Researcher: The target is a beta-lactamase-inhibitor-like PepSY-like domain-containing protein from Panacibacter.

Target sequence: MKKIIATLAVIFSLTTSATFAYDGKDVNQSVLKSFKKEFAGAENATWQEVGSGILRVTFNYQHKNVSAFFDADGDVIATSTFVSEEHLPLPVLKAVNEKYSDFKKTEIVEYTMDNETKYLITIVNGNENMVLKVGGNGSIEVYKR

Starting minibinder: SEELEELERATDELIRRLRELIARLEALAEEARRRGEAPNPELSWVFLLFLVLVTEAQIRRVERRRRERRAQ

Modelled complex:
């Protein structure tokens, strides 16, 4: 119950505060130090509060547009980027194509959390639209809309 | 009990509001597509789902740290 309400409140806050991207002048100093250390050379950083003590920064890094998510202590919770199908590891690509051969991939989020990189993949075919969570080894969890 | 019923009503309302938000985001994406614009991937359901995963991870991290401090 508390967990579900907290999750919905975060989603609701993101939609109401999505226009409050800012240049970082009010960002927690521990987070700023961690960001500059972890992502030296990052450009065009914009900051956004996510809620629940989570701070998001979106920036250009080595020719990629990346988001990093920090807790208040300056520890990285996750990183993410949108990728195309060509960037999927072979085990991921094989697992999805073998099981969902009649589907096209439209949006792919590559994310790293807990030292593991995984993929959220939107797949569509005519009448169906769903999201797959795919581990690096090709394991698949389905989230239907 | 009355407390349980009130909780279920509040949960249903939050779920209803979440569906409305998703529908609005899908409509904005469809409108952008009709105008020939690239869709905004951050207004997609896949990115909202990712943000839920990040939030759940942070909650677990906070709870783990609290347990570790109590054990010291």
């Amino acid at each position: 119950m508390k967990k579900i309400i907290a999750t919905l409140a975060v989603i609701f806050s993101l939609t109401t505060s999505a226009t409050f991207a800012y240049d970082g002048k009010d960002v927690n100093q521990s987070v700023l130090k961690s960001f500059k250390k972890e992502f030296a050379g990052a450009e065009n950083a914009t900051w956004q509060e996510v809620g629940s003590g989570i701070l998001r920064v979106t920036f250009n890094y080595q020719h990629k547009n990346v988001s990093a998510f920090f807790d208040a202590d300056g520890d990285v919770i996750a990183t993410s980027t949108f990728v195309s199908e060509e960037h999927l590891p072979l085990p991921v690509l094989k697992a999805v194509n073998e099981k969902y051969s009649d589907f096209k991939k439209t949006e792919i989020v590559e994310y790293t959390m807990d030292n593991e990189t995984k993929y959220l993949i939107t797949i569509v075919n005519g009448n169906e639209n769903m999201v797959l969570k795919v581990g690096g080894n090709g394991s698949i969890e389905v989230y239907k809309r | 009990s009355e407390e349980l019923e009130e909780l279920e009503r509040a949960t249903d309302e939050l779920i209803r509001r979440l569906r409305e938000l998703i529908a609005r985001l899908e409509a904005l994406a469809e409108e952008a597509r009709r105008r020939g614009e690239a869709p905004n991937p951050e207004l997609s359901w896949v990115f909202l789902l990712f943000l839920v995963l990040v939030t759940e991870a942070q909650i677990r991290r906070v709870e783990r740290r609290r347990r570790e401090r109590r054990a010291q």

Modeller: All structures and binding changes here are computed predictions, not lab measurements.

Researcher: How does p.Leu51Lys change binding to the target?

Modeller: It sharply erodes predicted binding. Leu51, in the binder's second helix, rests against target Leu14 and Phe69, and the variant finds no reliable binding position. Burying a charge among those greasy side chains is probably too costly.

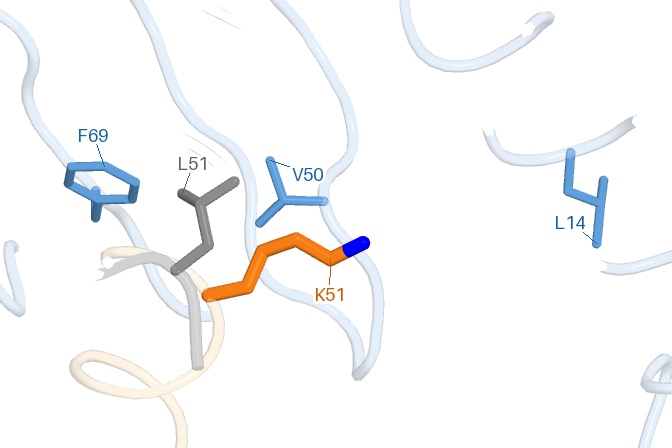
The p.Leu51Lys swap near target Leu14, Val50 and Phe69, with the old side chain gray, the new one orange and target residues blue. Dashes in these pictures mark polar contacts in a single prediction; the discussion ignores those that don't recur across predictions.

Researcher: Does p.Pro41Trp + p.Arg65His give the target a stronger partner than the current lead?

Modeller: No, a far weaker one is predicted, with no settled placement. The binder's loop residue Pro41 lies against target Phe82, while its Arg65 pairs with target Asp71, Asp73 and Asp75. Mostly uncharged histidine should suit that acidic patch poorly, but either swap could be responsible.

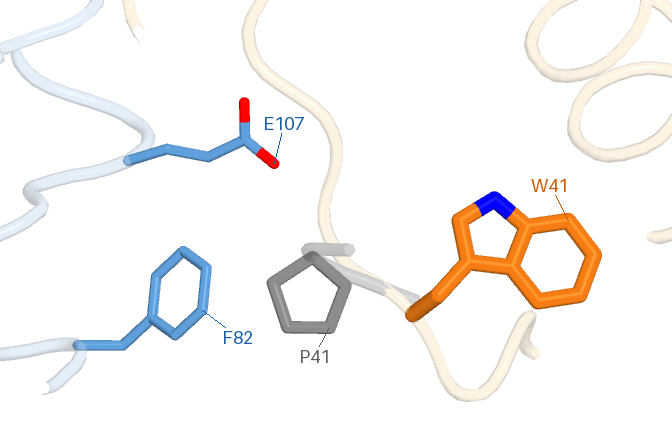
The p.Pro41Trp swap near target Phe82 and Glu107, overlaid on the earlier pose.

Researcher: Does p.Phe47Trp + p.Arg61Tyr retain less affinity than the current lead?

Modeller: Yes, much less is expected, and its docking is uncertain. Binder Phe47 sits against target Arg56 and Phe82, and binder Arg61 pairs with target Asp71 while touching Ile77. The larger ring may not fit, or the lost charge may matter.

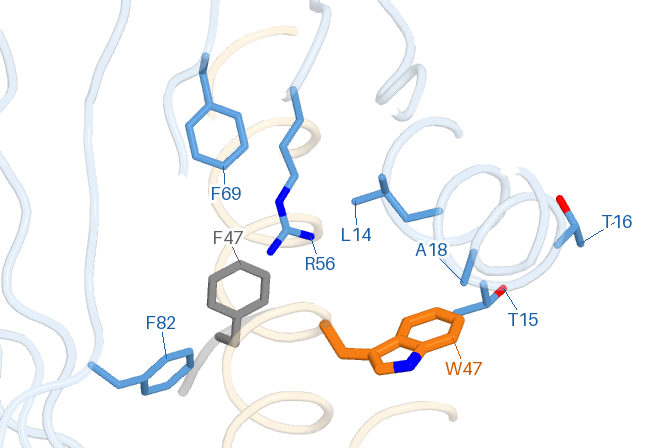
The p.Phe47Trp swap near target Arg56, Phe69 and Phe82, overlaid on the earlier pose.

Researcher: Judge p.Leu53Glu + p.Arg65Lys: does binding drop?

Modeller: No, modelled binding holds steady, though the binder shifts. Its position 53 trades a nonpolar contact with target Leu120 for a salt bridge to Lys133 and a hydrogen bond to Tyr143. Binder Lys65 keeps the arginine's acidic partners. Neither swap is kept.

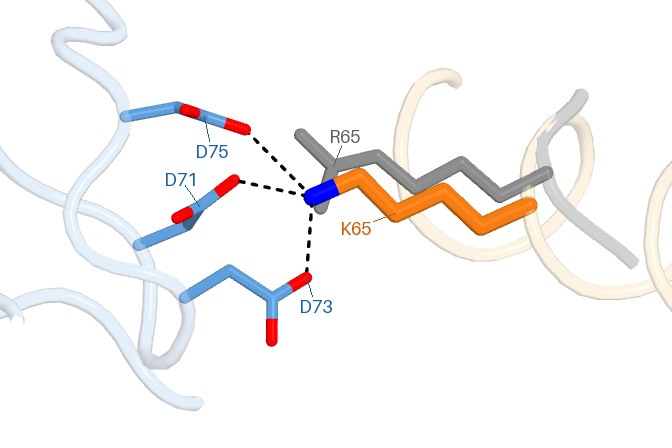
The p.Arg65Lys swap beside target Asp71, Asp73 and Asp75.

Researcher: Before I order p.Ser44Thr + p.Arg61Val, does it hurt binding?

Modeller: Yes, predicted binding suffers badly, and no dependable complex emerges. Binder Ser44 only grazes target Glu107, whereas replacing binder Arg61 again removes the salt bridge to target Asp71. That makes the arginine the likelier cause, though it is not changed alone.

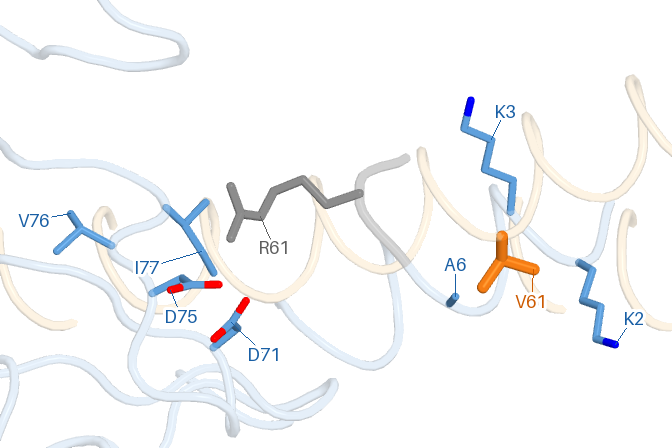
The p.Arg61Val swap near target Asp71, Asp75 and Ile77, overlaid on the earlier pose.

Researcher: What does p.Leu21Phe + p.Pro41Leu + p.Ile59Trp do to binding?

Modeller: It weakens predicted binding. The binder's Phe21 reaches target Phe12, and its Trp59 reaches Ile4 and Thr7. However, its Leu41 leaves target Phe82, and its Glu42 loses a salt bridge to target Arg56. Extra contact with the target's N-terminal segment does not ensure a gain.

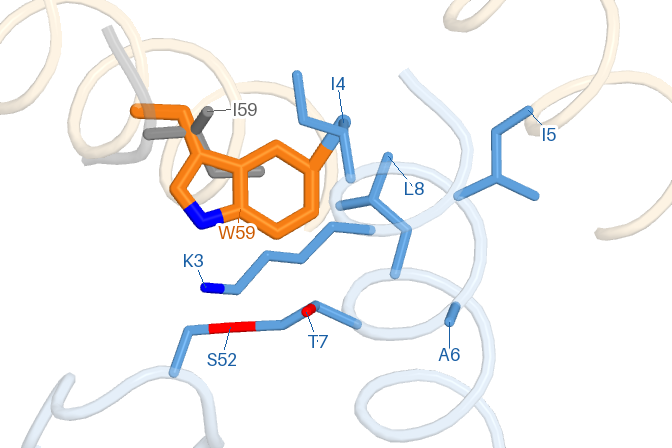
The p.Ile59Trp swap near target Ile4, Thr7 and Leu8.

Researcher: Is p.Pro41Phe + p.Val46Arg + p.Ile59Ala a stronger partner?

Modeller: No, it is predicted to be equivalent, so the lead stays. Binder Arg46 keeps valine's contacts with target Glu107, Val109, Leu120 and Val131, adds Phe82 and forms a salt bridge with Glu107. That may offset binder Phe41 leaving target Phe82. Binder position 59 makes no lasting contact either way.

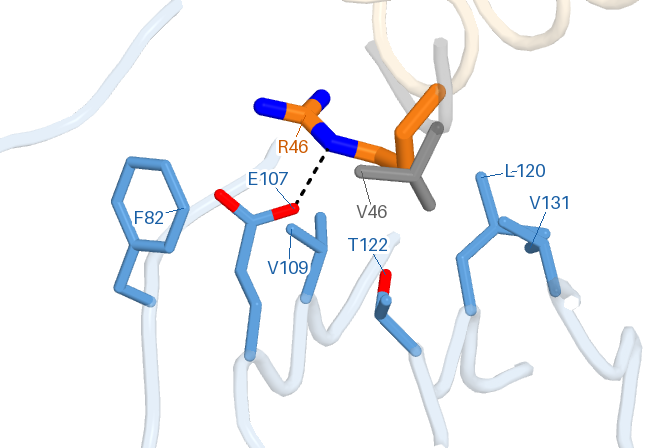
The p.Val46Arg swap among target Phe82, Glu107, Val109 and Leu120.

Researcher: Does p.Leu14Val retain less affinity?

Modeller: No, about the same is expected. In the binder's first helix, the smaller side chain still meets target Leu8 and adds Thr7. The starting design remains the lead.

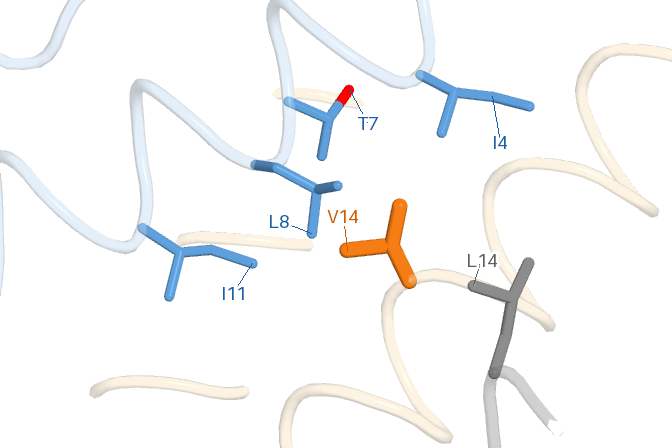
The p.Leu14Val swap near target Thr7 and Leu8, with the old binder overlaid on the new pose.

Researcher: Does binding drop with p.Glu42Asp + p.Val46Pro + p.Arg65Lys?

Modeller: No, predicted binding climbs, and this becomes the current lead. Each new residue keeps its predecessor's partners: binder Asp42 pairs with target Arg56, Pro46 covers the patch around target Val109, and Lys65 holds the target's aspartates. Binder Phe47 also gains target Val109. Proline may steady the start of the second helix, but the contacts single out no swap.

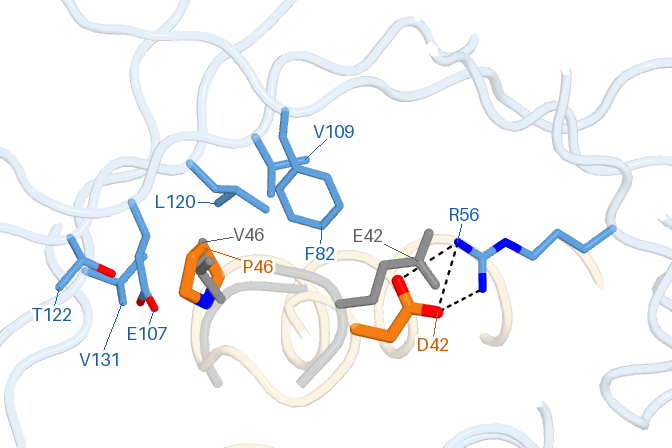
The p.Val46Pro and p.Glu42Asp swaps near target Arg56, Glu107 and Val109.

Researcher: Would p.Asp42Glu + p.Pro46Val + p.Leu53Met hurt binding?

Modeller: No, it is essentially neutral in the prediction and is not kept. Binder Glu42 still pairs with target Arg56, Val46 loses target Val131, and Met53 adds target Tyr143 to Tyr111. Reversing those earlier swaps costs little here, which cautions against crediting proline alone.

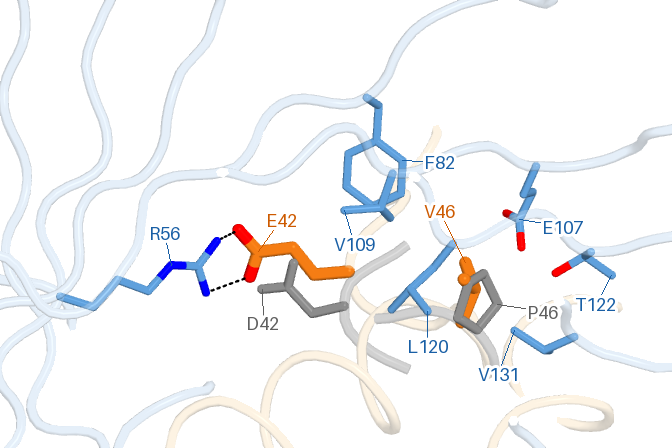
The p.Pro46Val and p.Asp42Glu swaps near target Arg56, Val109 and Val131.

Researcher: How does p.Leu21Trp + p.Asp42Gln + p.Phe50Asp change binding?

Modeller: Predicted binding falls steeply, leaving no trustworthy arrangement. Binder Phe50 nestles among target Phe69, Ala78, Ser80, Val109 and Tyr111, a largely nonpolar surface ill suited to aspartate. That is the main suspect, although the binder also loses its charge facing target Arg56 and gains bulk near target Ile11.

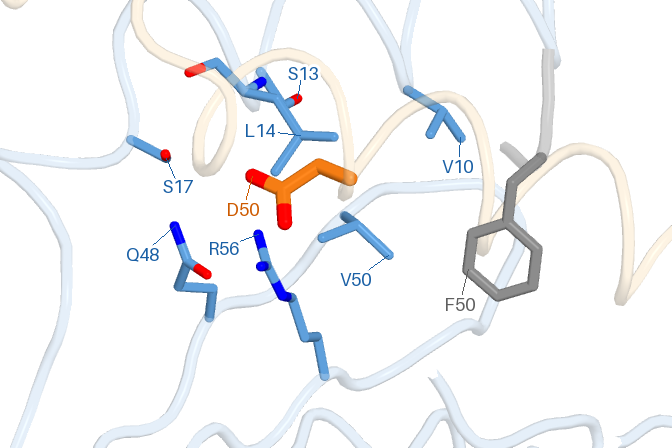
The p.Phe50Asp swap overlaid on the earlier pose, with target Leu14, Val50 and Arg56.

Researcher: Does p.Leu18Arg make a stronger partner?

Modeller: Yes, a stronger one is predicted, and it becomes the current lead. Binder Leu18 leans on target Ile11, whereas the arginine only brushes target Leu8 and Arg145. Other contacts disappear too, so the contacts do not explain the gain.

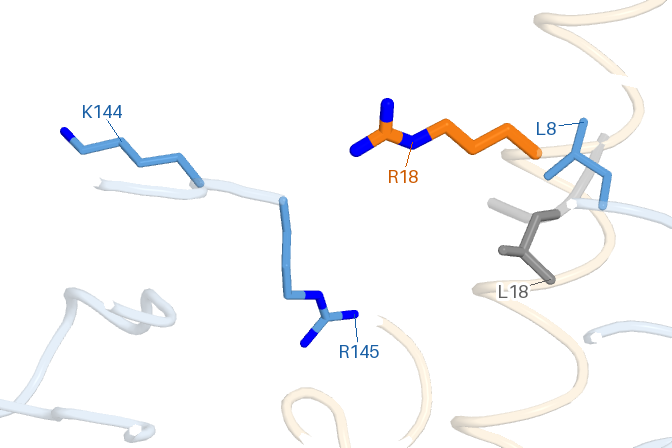
The p.Leu18Arg swap near target Leu8, Lys144 and Arg145, with the old binder overlaid on the new pose.

Researcher: Does p.Phe47Leu + p.Leu48Ile + p.Leu49Ser retain less affinity?

Modeller: Yes, far less in the prediction. Binder Phe47 spans target Arg56, Phe69, Phe82 and Val109, but leucine merely skims Arg56. Binder Ser49 keeps target Tyr143 but loses Val131, and binder Ile48 makes no lasting contact. The binder shifts and its Asp42 parts from target Arg56, plausibly because the hydrophobic center is underfilled.

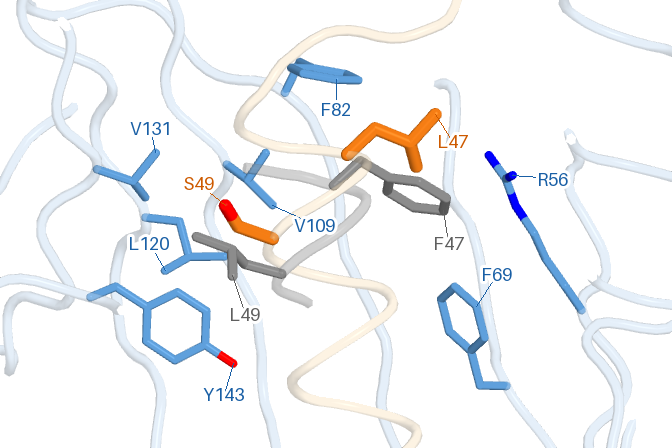
The p.Phe47Leu and p.Leu49Ser swaps near target Phe69, Phe82, Val131 and Tyr143.

Researcher: Judge p.Leu48Phe: does binding drop?

Modeller: Yes, modelled binding drops. Binder Leu48 hardly reaches target Ile11, while phenylalanine presses on both Ile11 and Leu14. Meanwhile, binder Phe47 loses target Phe69 and Val109, so the new ring may pull its neighbor from more valuable contacts.

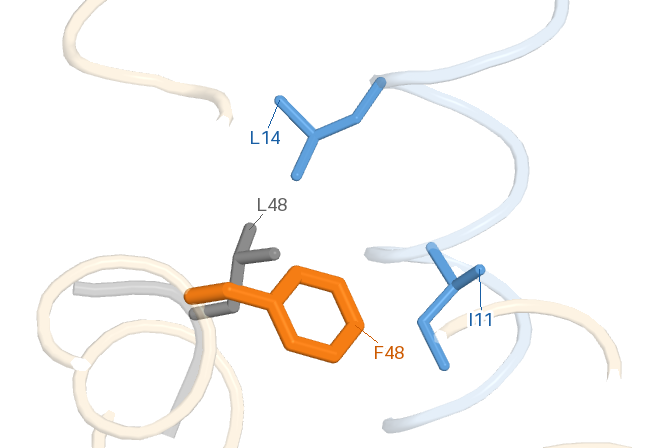
The p.Leu48Phe swap beside target Ile11 and Leu14.

Researcher: Before I order p.Glu37Pro + p.Trp45Arg, does it hurt binding?

Modeller: No, it is predicted to help greatly and becomes the current lead. In the binder's loop, Pro37 meets target Thr106 and Glu107, where glutamate has no stable contact and may be repelled. Binder Arg45 keeps tryptophan's contact with target Val131 and adds hydrogen bonds to Asn129 and the backbone of Arg145. The binder also shifts, bringing its Arg18 to target Ser52. Either swap could drive the gain.

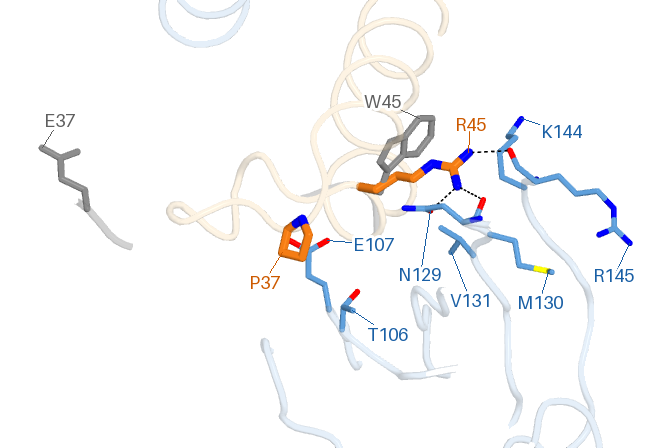
The p.Trp45Arg and p.Glu37Pro swaps near target Thr106, Glu107, Asn129 and Arg145.

Researcher: What does p.Glu6Ala + p.Leu43Gln + p.Thr55Ala do to binding?

Modeller: It leaves predicted binding as is, and the lead stands. Binder position 6 stays clear of the target, Gln43 gives up target Leu8, and Ala55 loosens contact with target Ile54. Those contacts appear dispensable.

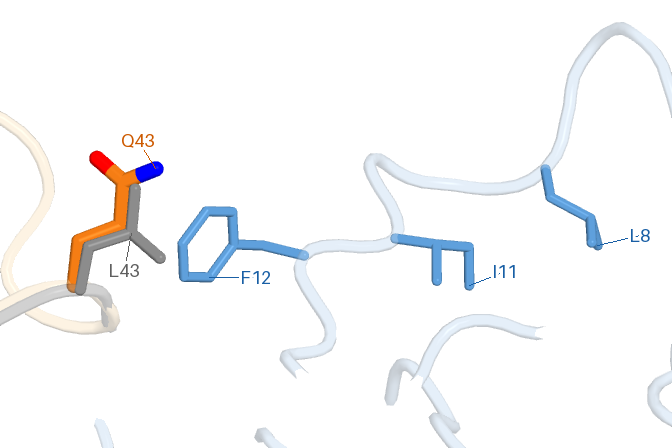
The p.Leu43Gln swap near target Leu8, Ile11 and Phe12.

Researcher: Is p.Ala57Val a stronger partner?

Modeller: No, a much weaker one is predicted. Binder Ala57 lightly touches target Ile77 and Met113. Valine meets target Ile54, Phe69 and Ile77, but with the binder docked differently. Branching so close to the helix backbone may prevent the original fit.

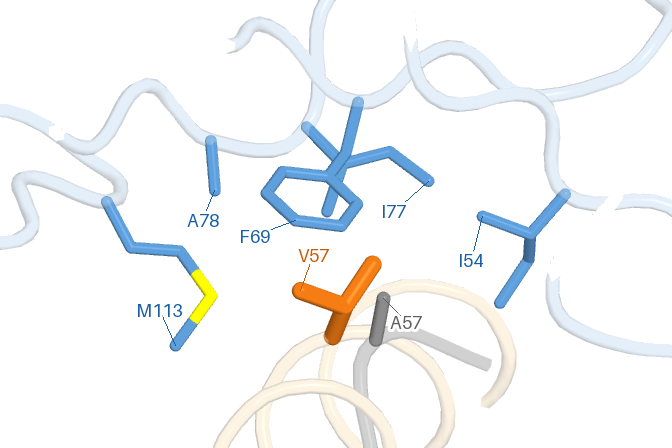
The p.Ala57Val swap near target Ile54, Phe69 and Ile77, with the old binder overlaid on the new pose.

Researcher: Does p.Arg33Gly + p.Ala57Lys + p.Gln58Ala retain less affinity?

Modeller: No, it is expected to hold more, and it becomes the current lead. Binder Lys57, unbranched and flexible, lies along target Ile77 and Met113 and forms a salt bridge with Asp114. Binder Gly33 replaces arginine's packing against target Asn129 with a backbone hydrogen bond, and binder Ala58 keeps target Ile54 but releases Ile77. Binder Arg18 also pairs with target Asp71. The swaps share the credit.

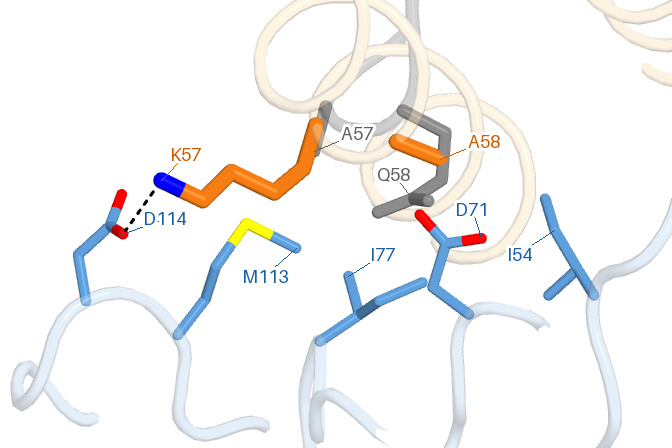
The p.Gln58Ala and p.Ala57Lys swaps near target Ile54, Ile77, Met113 and Asp114.

Researcher: Does binding drop with p.Arg18Leu + p.Leu53Met?

Modeller: No, predicted binding holds steady, so neither swap is kept. Binder Leu18 trades polar links with target Ser52 and Asp71 for contact with Ile54. Binder Met53 keeps target Tyr111 and Tyr143 but loses Lys133. Arginine at binder position 18 seems optional in this setting.

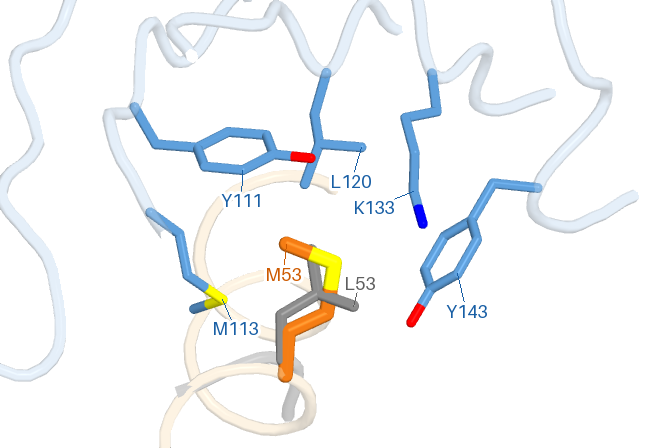
The p.Leu53Met swap near target Tyr111, Lys133 and Tyr143.

Researcher: Which design is best overall?

Modeller: The current lead, whose predicted binding is far better than the start's, with a confidently modelled interface. It carries p.Leu18Arg + p.Arg33Gly + p.Glu37Pro + p.Glu42Asp + p.Trp45Arg + p.Val46Pro + p.Ala57Lys + p.Gln58Ala + p.Arg65Lys.

Final sequence: SEELEELERATDELIRRRRELIARLEALAEEAGRRGPAPNPDLSRPFLLFLVLVTEKAIRRVERKRRERRAQ

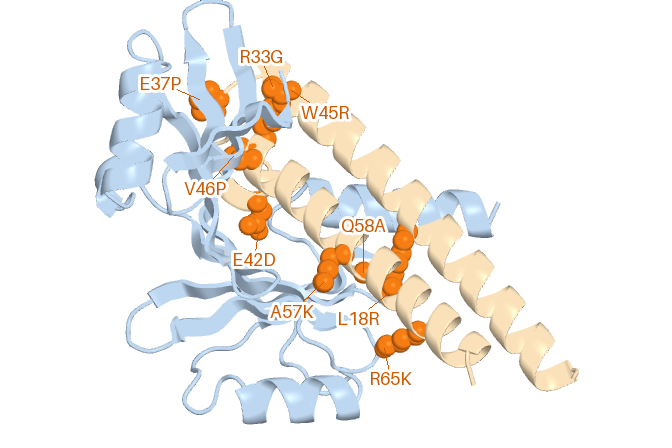
The final complex, with the target pale blue, the binder pale orange and side chains that differ from the start as orange spheres.

Researcher: What does this target want from a binder?

Modeller: The predictions favor a helix with a hydrophobic center: binder Phe47, Phe50 and Leu51 covering the target's strands around Phe69, Phe82, Val109 and Tyr111. Around it, they favor an acid at binder position 42 for target Arg56, a hydrogen-bond donor like arginine at 45 for target Asn129, and proline at 37 near target Thr106. Farther along, they favor positive side chains at binder positions 57, 61 and 65, facing target Asp114, Asp75 and Asp73. Much of this rests on combined swaps. Binder positions 46 and 53 tolerate varied chemistry.

The predictions disfavor charges at binder positions 50 and 51, resizing its Phe47, shrinking its Leu49, removing its Arg61, a bulky ring at 48 and valine at 57.